# Side-chain replacements in a nanobody against an SgcJ/EcaC family oxidoreductase

The target was an SgcJ/EcaC family oxidoreductase from an Acidobacteriota bacterium.

Target sequence: MKRLIHLLVPVCLAGSLFAGDSQTDIDRDVWDVIRRTVVESDIEGMAATYHPDAVFVFPGGTRLIREQLAEWGRDMVEMKAAGTTAKVAFRFTERQVDEHTAFEVGMFKYTATTKSGESTSYHVPFEALLVKKDGRWLMMMERQHAQVGEDAWNASQPLRAGS

Starting nanobody, numbered sequentially: QVQLVESGGGSVQAGGSLRLSCAASGYTSILLAMGWFRQAPGKEREGVAALATGSGNTYYADSVKGRFTVSLDNAKNTVYLQMNSLKPEDTALYYCAASSRNVFGPFSKSKYDYWGQGTQVTVSA

All structures and binding effects were computed, and none was tested experimentally.

## S100W and N102Y

The first candidate changed binder CDR3 from S to W at position 100 and N to Y at 102. S100 had grazed target F58, P59 and G60, while N102 had contacted target V124 and hydrogen-bonded to the backbone of H145 and Q147. Judged against the starting design, predicted binding was greatly diminished. No reliable pose emerged, perhaps because the larger rings did not fit.

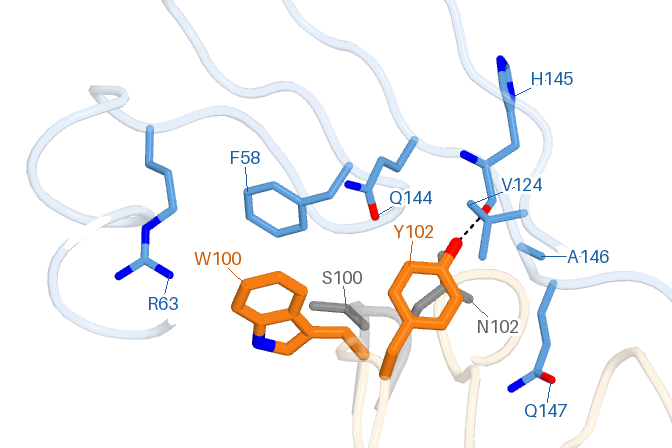
S100W and N102Y near target F58, V124 and Q144–Q147, with old side chains gray, new ones orange and target residues blue. In every panel, a dashed line is a polar contact in that particular model; the text counts only contacts that most of the models share.

## I30L and G54I

The replacements were I to L at position 30 in CDR1 and G to I at 54 in CDR2. I30 had rested on target P59 and G60, and G54 had skimmed target A146 and Q147. Modeling suggested that the pair strongly hindered recognition. L30 made no stable contact, and although I54 reached target A146, binder S55 lost its backbone hydrogen bond to target Q147. Bulk at 54 may have displaced the loop.

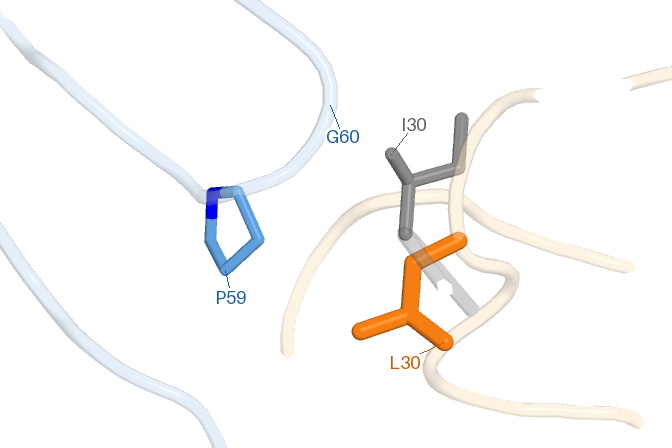
I30L beside target P59 and G60.

## G54M and S55R

This candidate carried G to M at position 54 and S to R at 55. Next to the lightly engaged G54, S55 had contacted target Q147 and V148. Relative to the current lead, it was predicted to bind far worse. It could not be placed with confidence, possibly because this turn lacked room for long side chains.

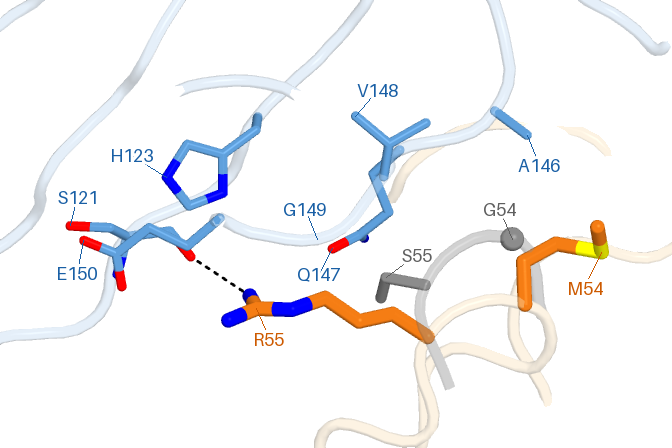
G54M and S55R near target A146–E150.

## Y59L and G105H

The replacements were Y to L at position 59 in CDR2 and G to H at 105 in CDR3. Y59 had lain against target T120 and Y122, and the G105 backbone had hydrogen-bonded to target Y122. Together they conferred essentially no change in predicted binding. L59 lost steady contact while H105 reached target D75 and M79, so a loss and a gain may have canceled. The starting design remained the lead.

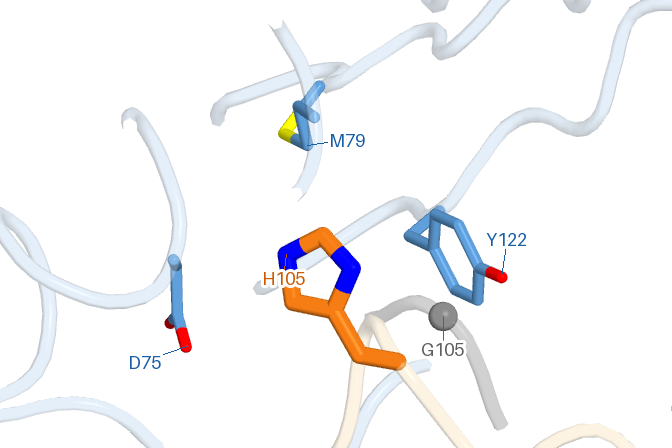
G105H with target D75, M79 and Y122.

## I30W and K111R

Here the binder went from I to W at position 30 and K to R at 111 in CDR3. I30 had touched target P59 and G60, while K111 had contacted target E71 and formed a salt bridge with D75. The model suggested poorer recognition. W30 kept the same partners and R111 bridged both acids, so the contacts did not explain the decline.

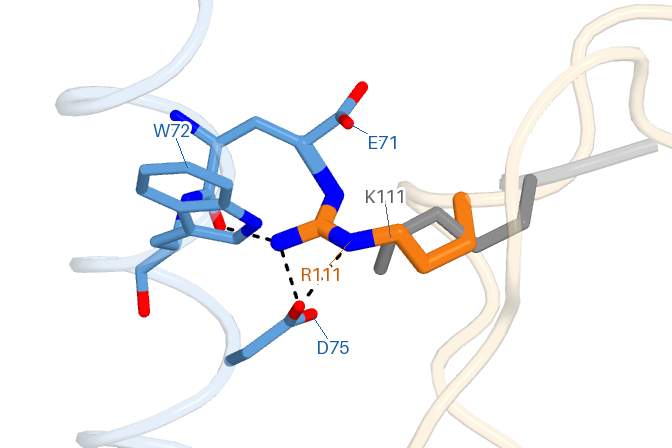
K111R with target E71, W72 and D75.

## A52S and G105I

This candidate combined A to S at position 52 in CDR2 with G to I at 105. A52 had rested against target Q147, and G105 had offered only its backbone bond to target Y122. It was predicted to bind better and became the current lead. S52 only brushed target Q147, but I105 settled against target D75 and M79, and binder S108 gained a hydrogen bond to target E78. Covering the helical methionine with a hydrophobic side chain plausibly helped, although neither replacement was tested alone.

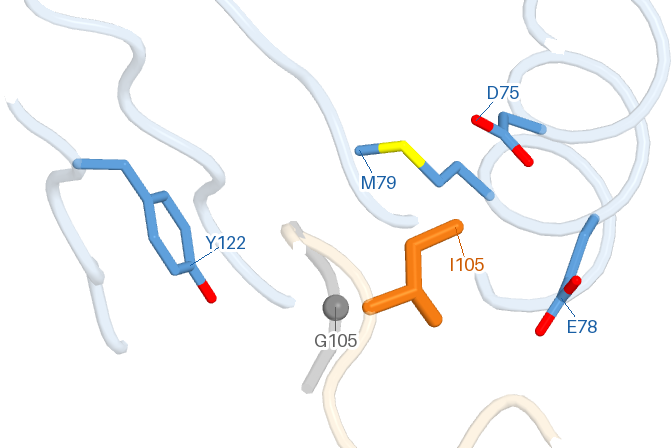
G105I with target D75, E78, M79 and Y122.

## S55D and K111Q

The replacements were S to D at position 55 and K to Q at 111. S55 had shared a backbone hydrogen bond with target Q147, and K111 now bridged target E71 and D75. Against the current lead, predicted binding fell sharply. D55 lost the hydrogen bond and Q111 both salt bridges. Removing a positive charge beside two acids was a likely contributor.

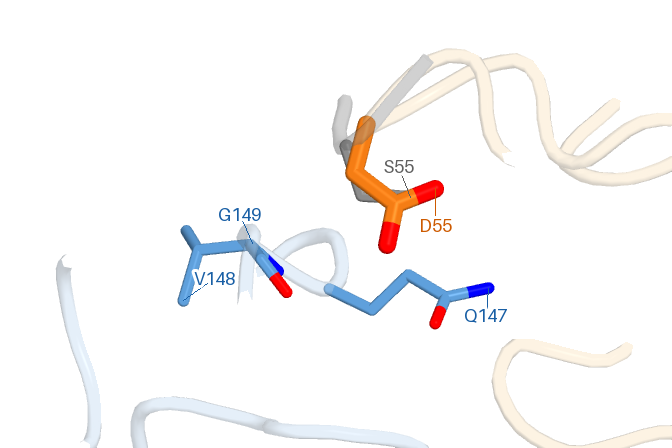
S55D beside target Q147, V148 and G149.

## I30V and N102E

This candidate carried I to V at position 30 and N to E at 102. I30 had contacted target P59 and G60, and N102 had bonded to the backbone of target H145 and Q147. Modeling indicated severely hindered recognition, with no dependable pose. Glutamate is longer and lacks asparagine's hydrogen-bond donor, which may have broken that anchor.

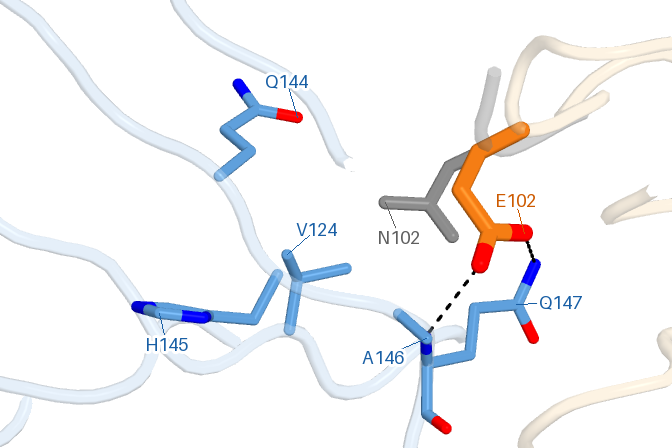
N102E near target V124 and Q144–Q147.

## F104Y

The sole replacement was F to Y at position 104 in CDR3, where the ring had nestled among target F108, Y110, Y122 and V124. The candidate was expected to bind far worse than the current lead. Y104 kept those contacts and added a hydrogen bond to target Q144, while binder S108 lost its bond to target E78. The contacts hardly explained so large a drop, though burying a hydroxyl may have been costly.

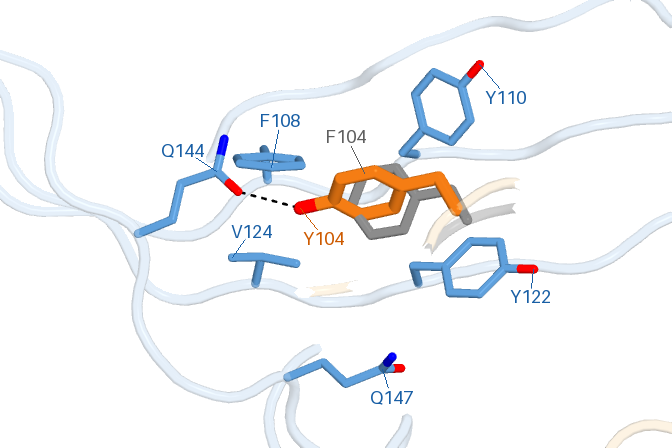
F104Y among target F108, Y110, Y122, V124 and Q144.

## F104L

The same aromatic cluster was next presented with F to L at position 104. This conferred greatly diminished binding in the prediction. L104 retained target Y110 and Y122 but no longer reached F108 or V124. Both results suggested a pocket closely matched to phenylalanine.

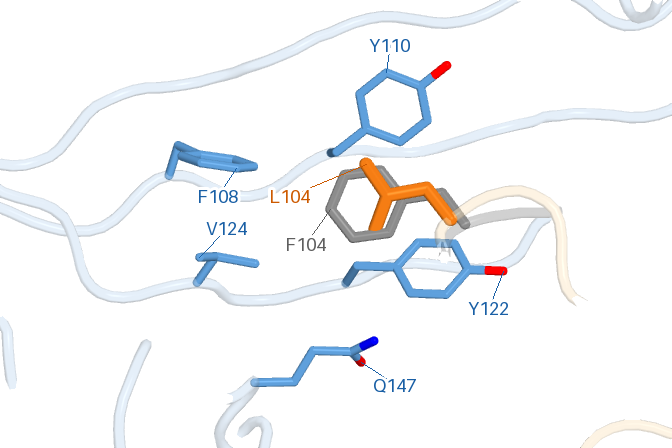
F104L among target F108, Y110, Y122 and V124.

## N57S and S108L

The replacements were N to S at position 57 in CDR2 and S to L at 108 in CDR3. N57 had had no stable partner, and S108 had hydrogen-bonded to target E78. The model suggested that recognition was about the same. S57 stayed unengaged and L108 leaned on target E78, apparently an even trade. Neither was carried forward.

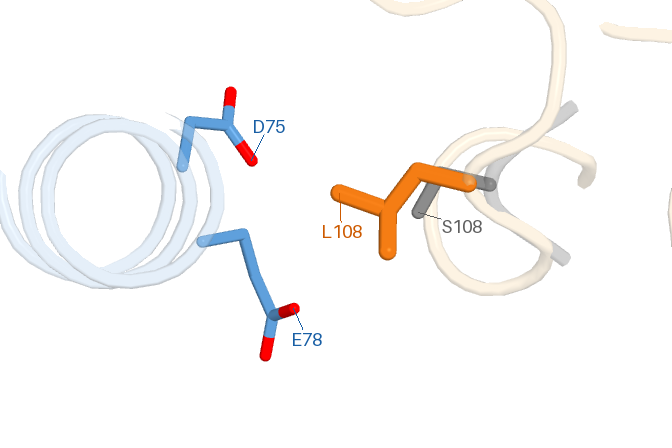
S108L near target D75 and E78.

## G54S

This candidate changed only G to S at position 54, previously in faint contact with target A146 and Q147. It was predicted to bind better and became the current lead. S54 hydrogen-bonded to the backbone of target Q147, while binder S55 gave up its own bond there. Serine probably supplied a polar group without the bulk of isoleucine or methionine.

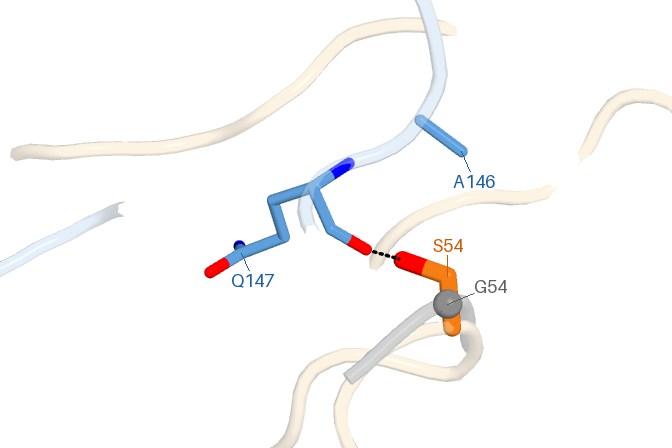
G54S beside target A146 and Q147.

## N57D and R101E

The replacements were N to D at position 57 and R to E at 101 in CDR3. N57 had grazed target S121 and Q147. R101 had lain on target F58, bridging E71 but close to the like-charged R63. The pair conferred improved predicted binding, and both were carried forward. E101 kept target F58 and bridged R63, now with E71 as its like-charged neighbor. D57 remained peripheral, and binder Y59 gained a hydrogen bond to target Q147. Pairing with the arginine may have been the better arrangement, but the two effects were not separated.

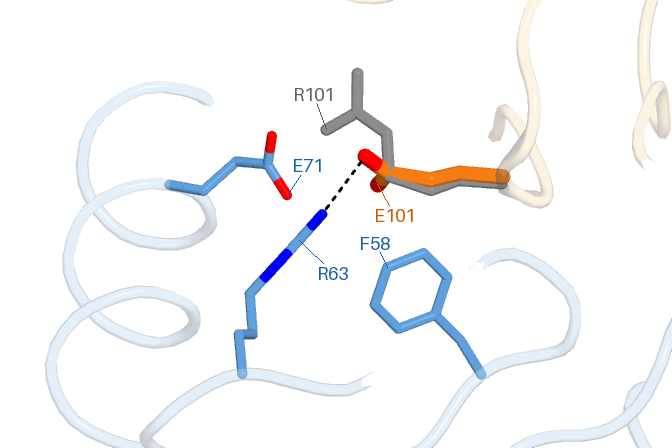
R101E with target F58, R63 and E71.

## D57H and S108N

This candidate carried D to H at position 57 and S to N at 108. D57 had skimmed target Q147 and V148, and S108 had bonded to target E78. Modeling suggested much poorer recognition. N108 kept that bond and H57 made only glancing contacts, but binder Y59 lost its bond to target Q147 and binder K111 its close packing with target D75. These indirect losses may have contributed.

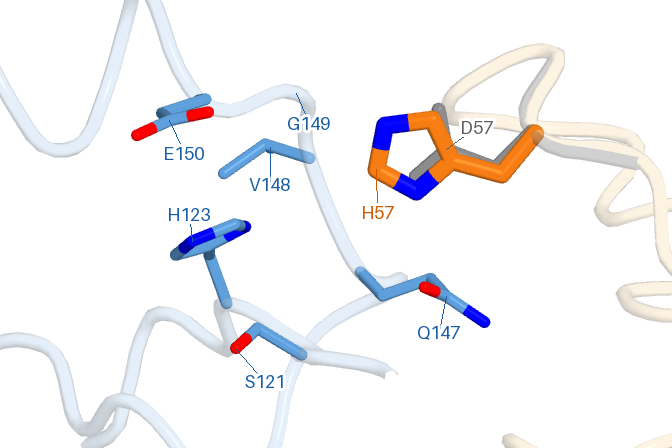
D57H near target S121, H123 and Q147–E150.

## S100H and S110G

The CDR3 replacements were S to H at position 100 and S to G at 110. S100 had brushed target F58 and G60, and S110 target E78. The candidate was expected to bind about as well as the current lead, which was retained. H100 remained marginal and G110 had no steady partner, suggesting that neither position contributed much.

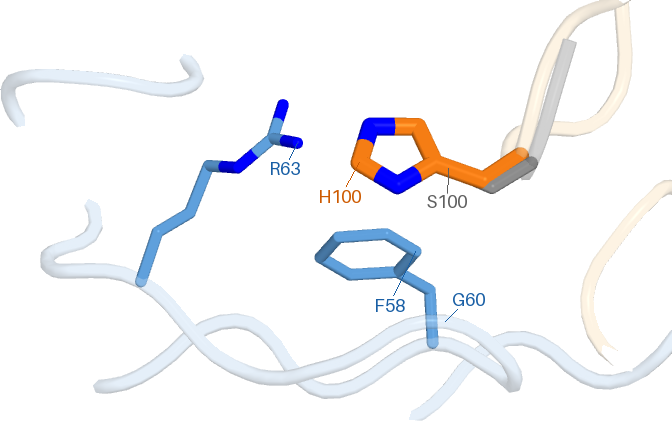
S100H near target F58, G60 and R63.

## L32F and E101S

The replacements were L to F at position 32 in CDR1 and E to S at 101. L32 had rested on target P59, and E101 had engaged target F58 and R63. Predicted binding was greatly diminished. F32 kept its partner, but S101 exchanged both of its own for a hydrogen bond to target E71. The pose shifted, and binder Y59 and N102 lost contacts. Either the larger ring or the missing salt bridge could have been responsible.

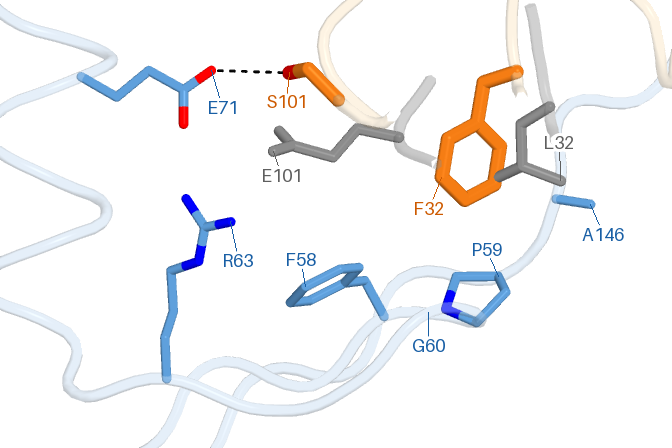
L32F and E101S near target F58–G60, R63 and E71.

## Y59L

This candidate carried Y to L at position 59 alone. Y59 had covered target T120 and Y122 and bonded to Q147. The model suggested hindered recognition. L59 only grazed target T120, and binder F104 lost its backbone bond to target Y122. Leucine apparently lacked tyrosine's reach and hydroxyl, a deficit that H105 may have masked earlier.

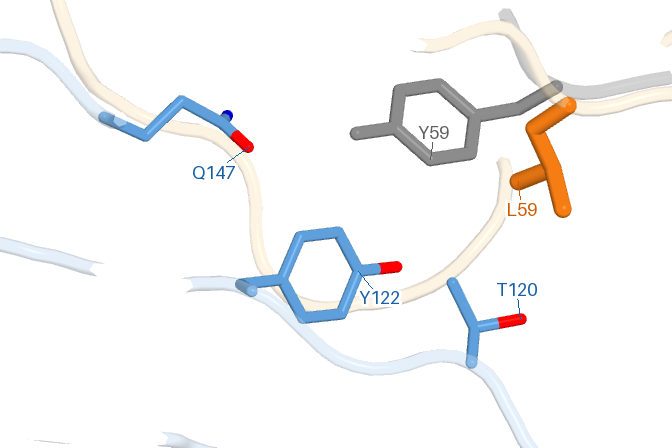
Y59L near target T120, Y122 and Q147.

## S52N and P106L

The replacements were S to N at position 52 and P to L at 106 in CDR3. S52 had lightly touched target Q147, and P106 target Y122. The candidate was predicted to bind far worse than the current lead. N52 bonded to target Q147 and L106 lay against Y122, but binder S55 and Y59 lost interactions with target Q147, and binder N102 with target A146. Asparagine may have crowded its neighbors, or removing proline may have loosened the loop.

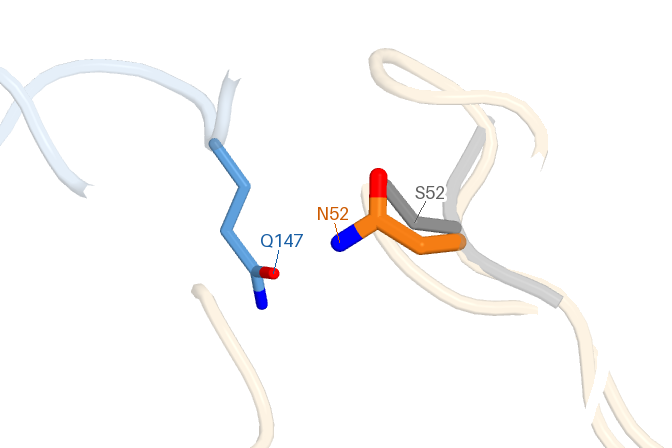
S52N beside target Q147.

## What the predictions favor

The best design carried A52S, G54S, N57D, R101E and G105I. Its interface was modeled with confidence, and it was predicted to bind far better than the starting nanobody.

Final sequence: QVQLVESGGGSVQAGGSLRLSCAASGYTSILLAMGWFRQAPGKEREGVAALSTSSGDTYYADSVKGRFTVSLDNAKNTVYLQMNSLKPEDTALYYCAASSENVFIPFSKSKYDYWGQGTQVTVSA

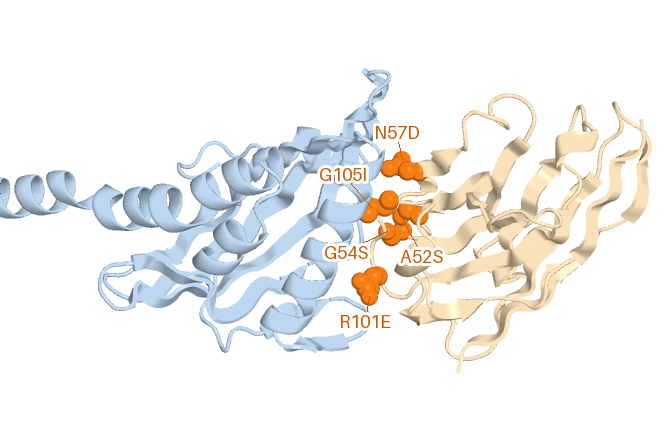
The final complex, with the target pale blue, the binder pale orange and side chains that differ from the start as orange spheres.

The predictions favored phenylalanine at binder position 104 in the pocket of target F108, Y110, Y122 and V124, flanked by tyrosine at binder 59. Along the target H145–V148 loop, they favored compact polar binder residues: asparagine at 102 and serine at 54 and 55. On the target helix, the preferred design placed hydrophobic I105 against D75 and M79 and positive K111 beside E71 and D75. Its acidic E101 paired with target R63, and its L32 covered target P59.

The predictions argued against tyrosine or leucine at binder 104 and leucine at 59. Less certainly, because the replacements came in pairs, they disfavored bulk at 54 and 55, replacing N102, and neutralizing 101 or 111. Additional hydrogen bonds or salt bridges did not by themselves ensure better predicted binding.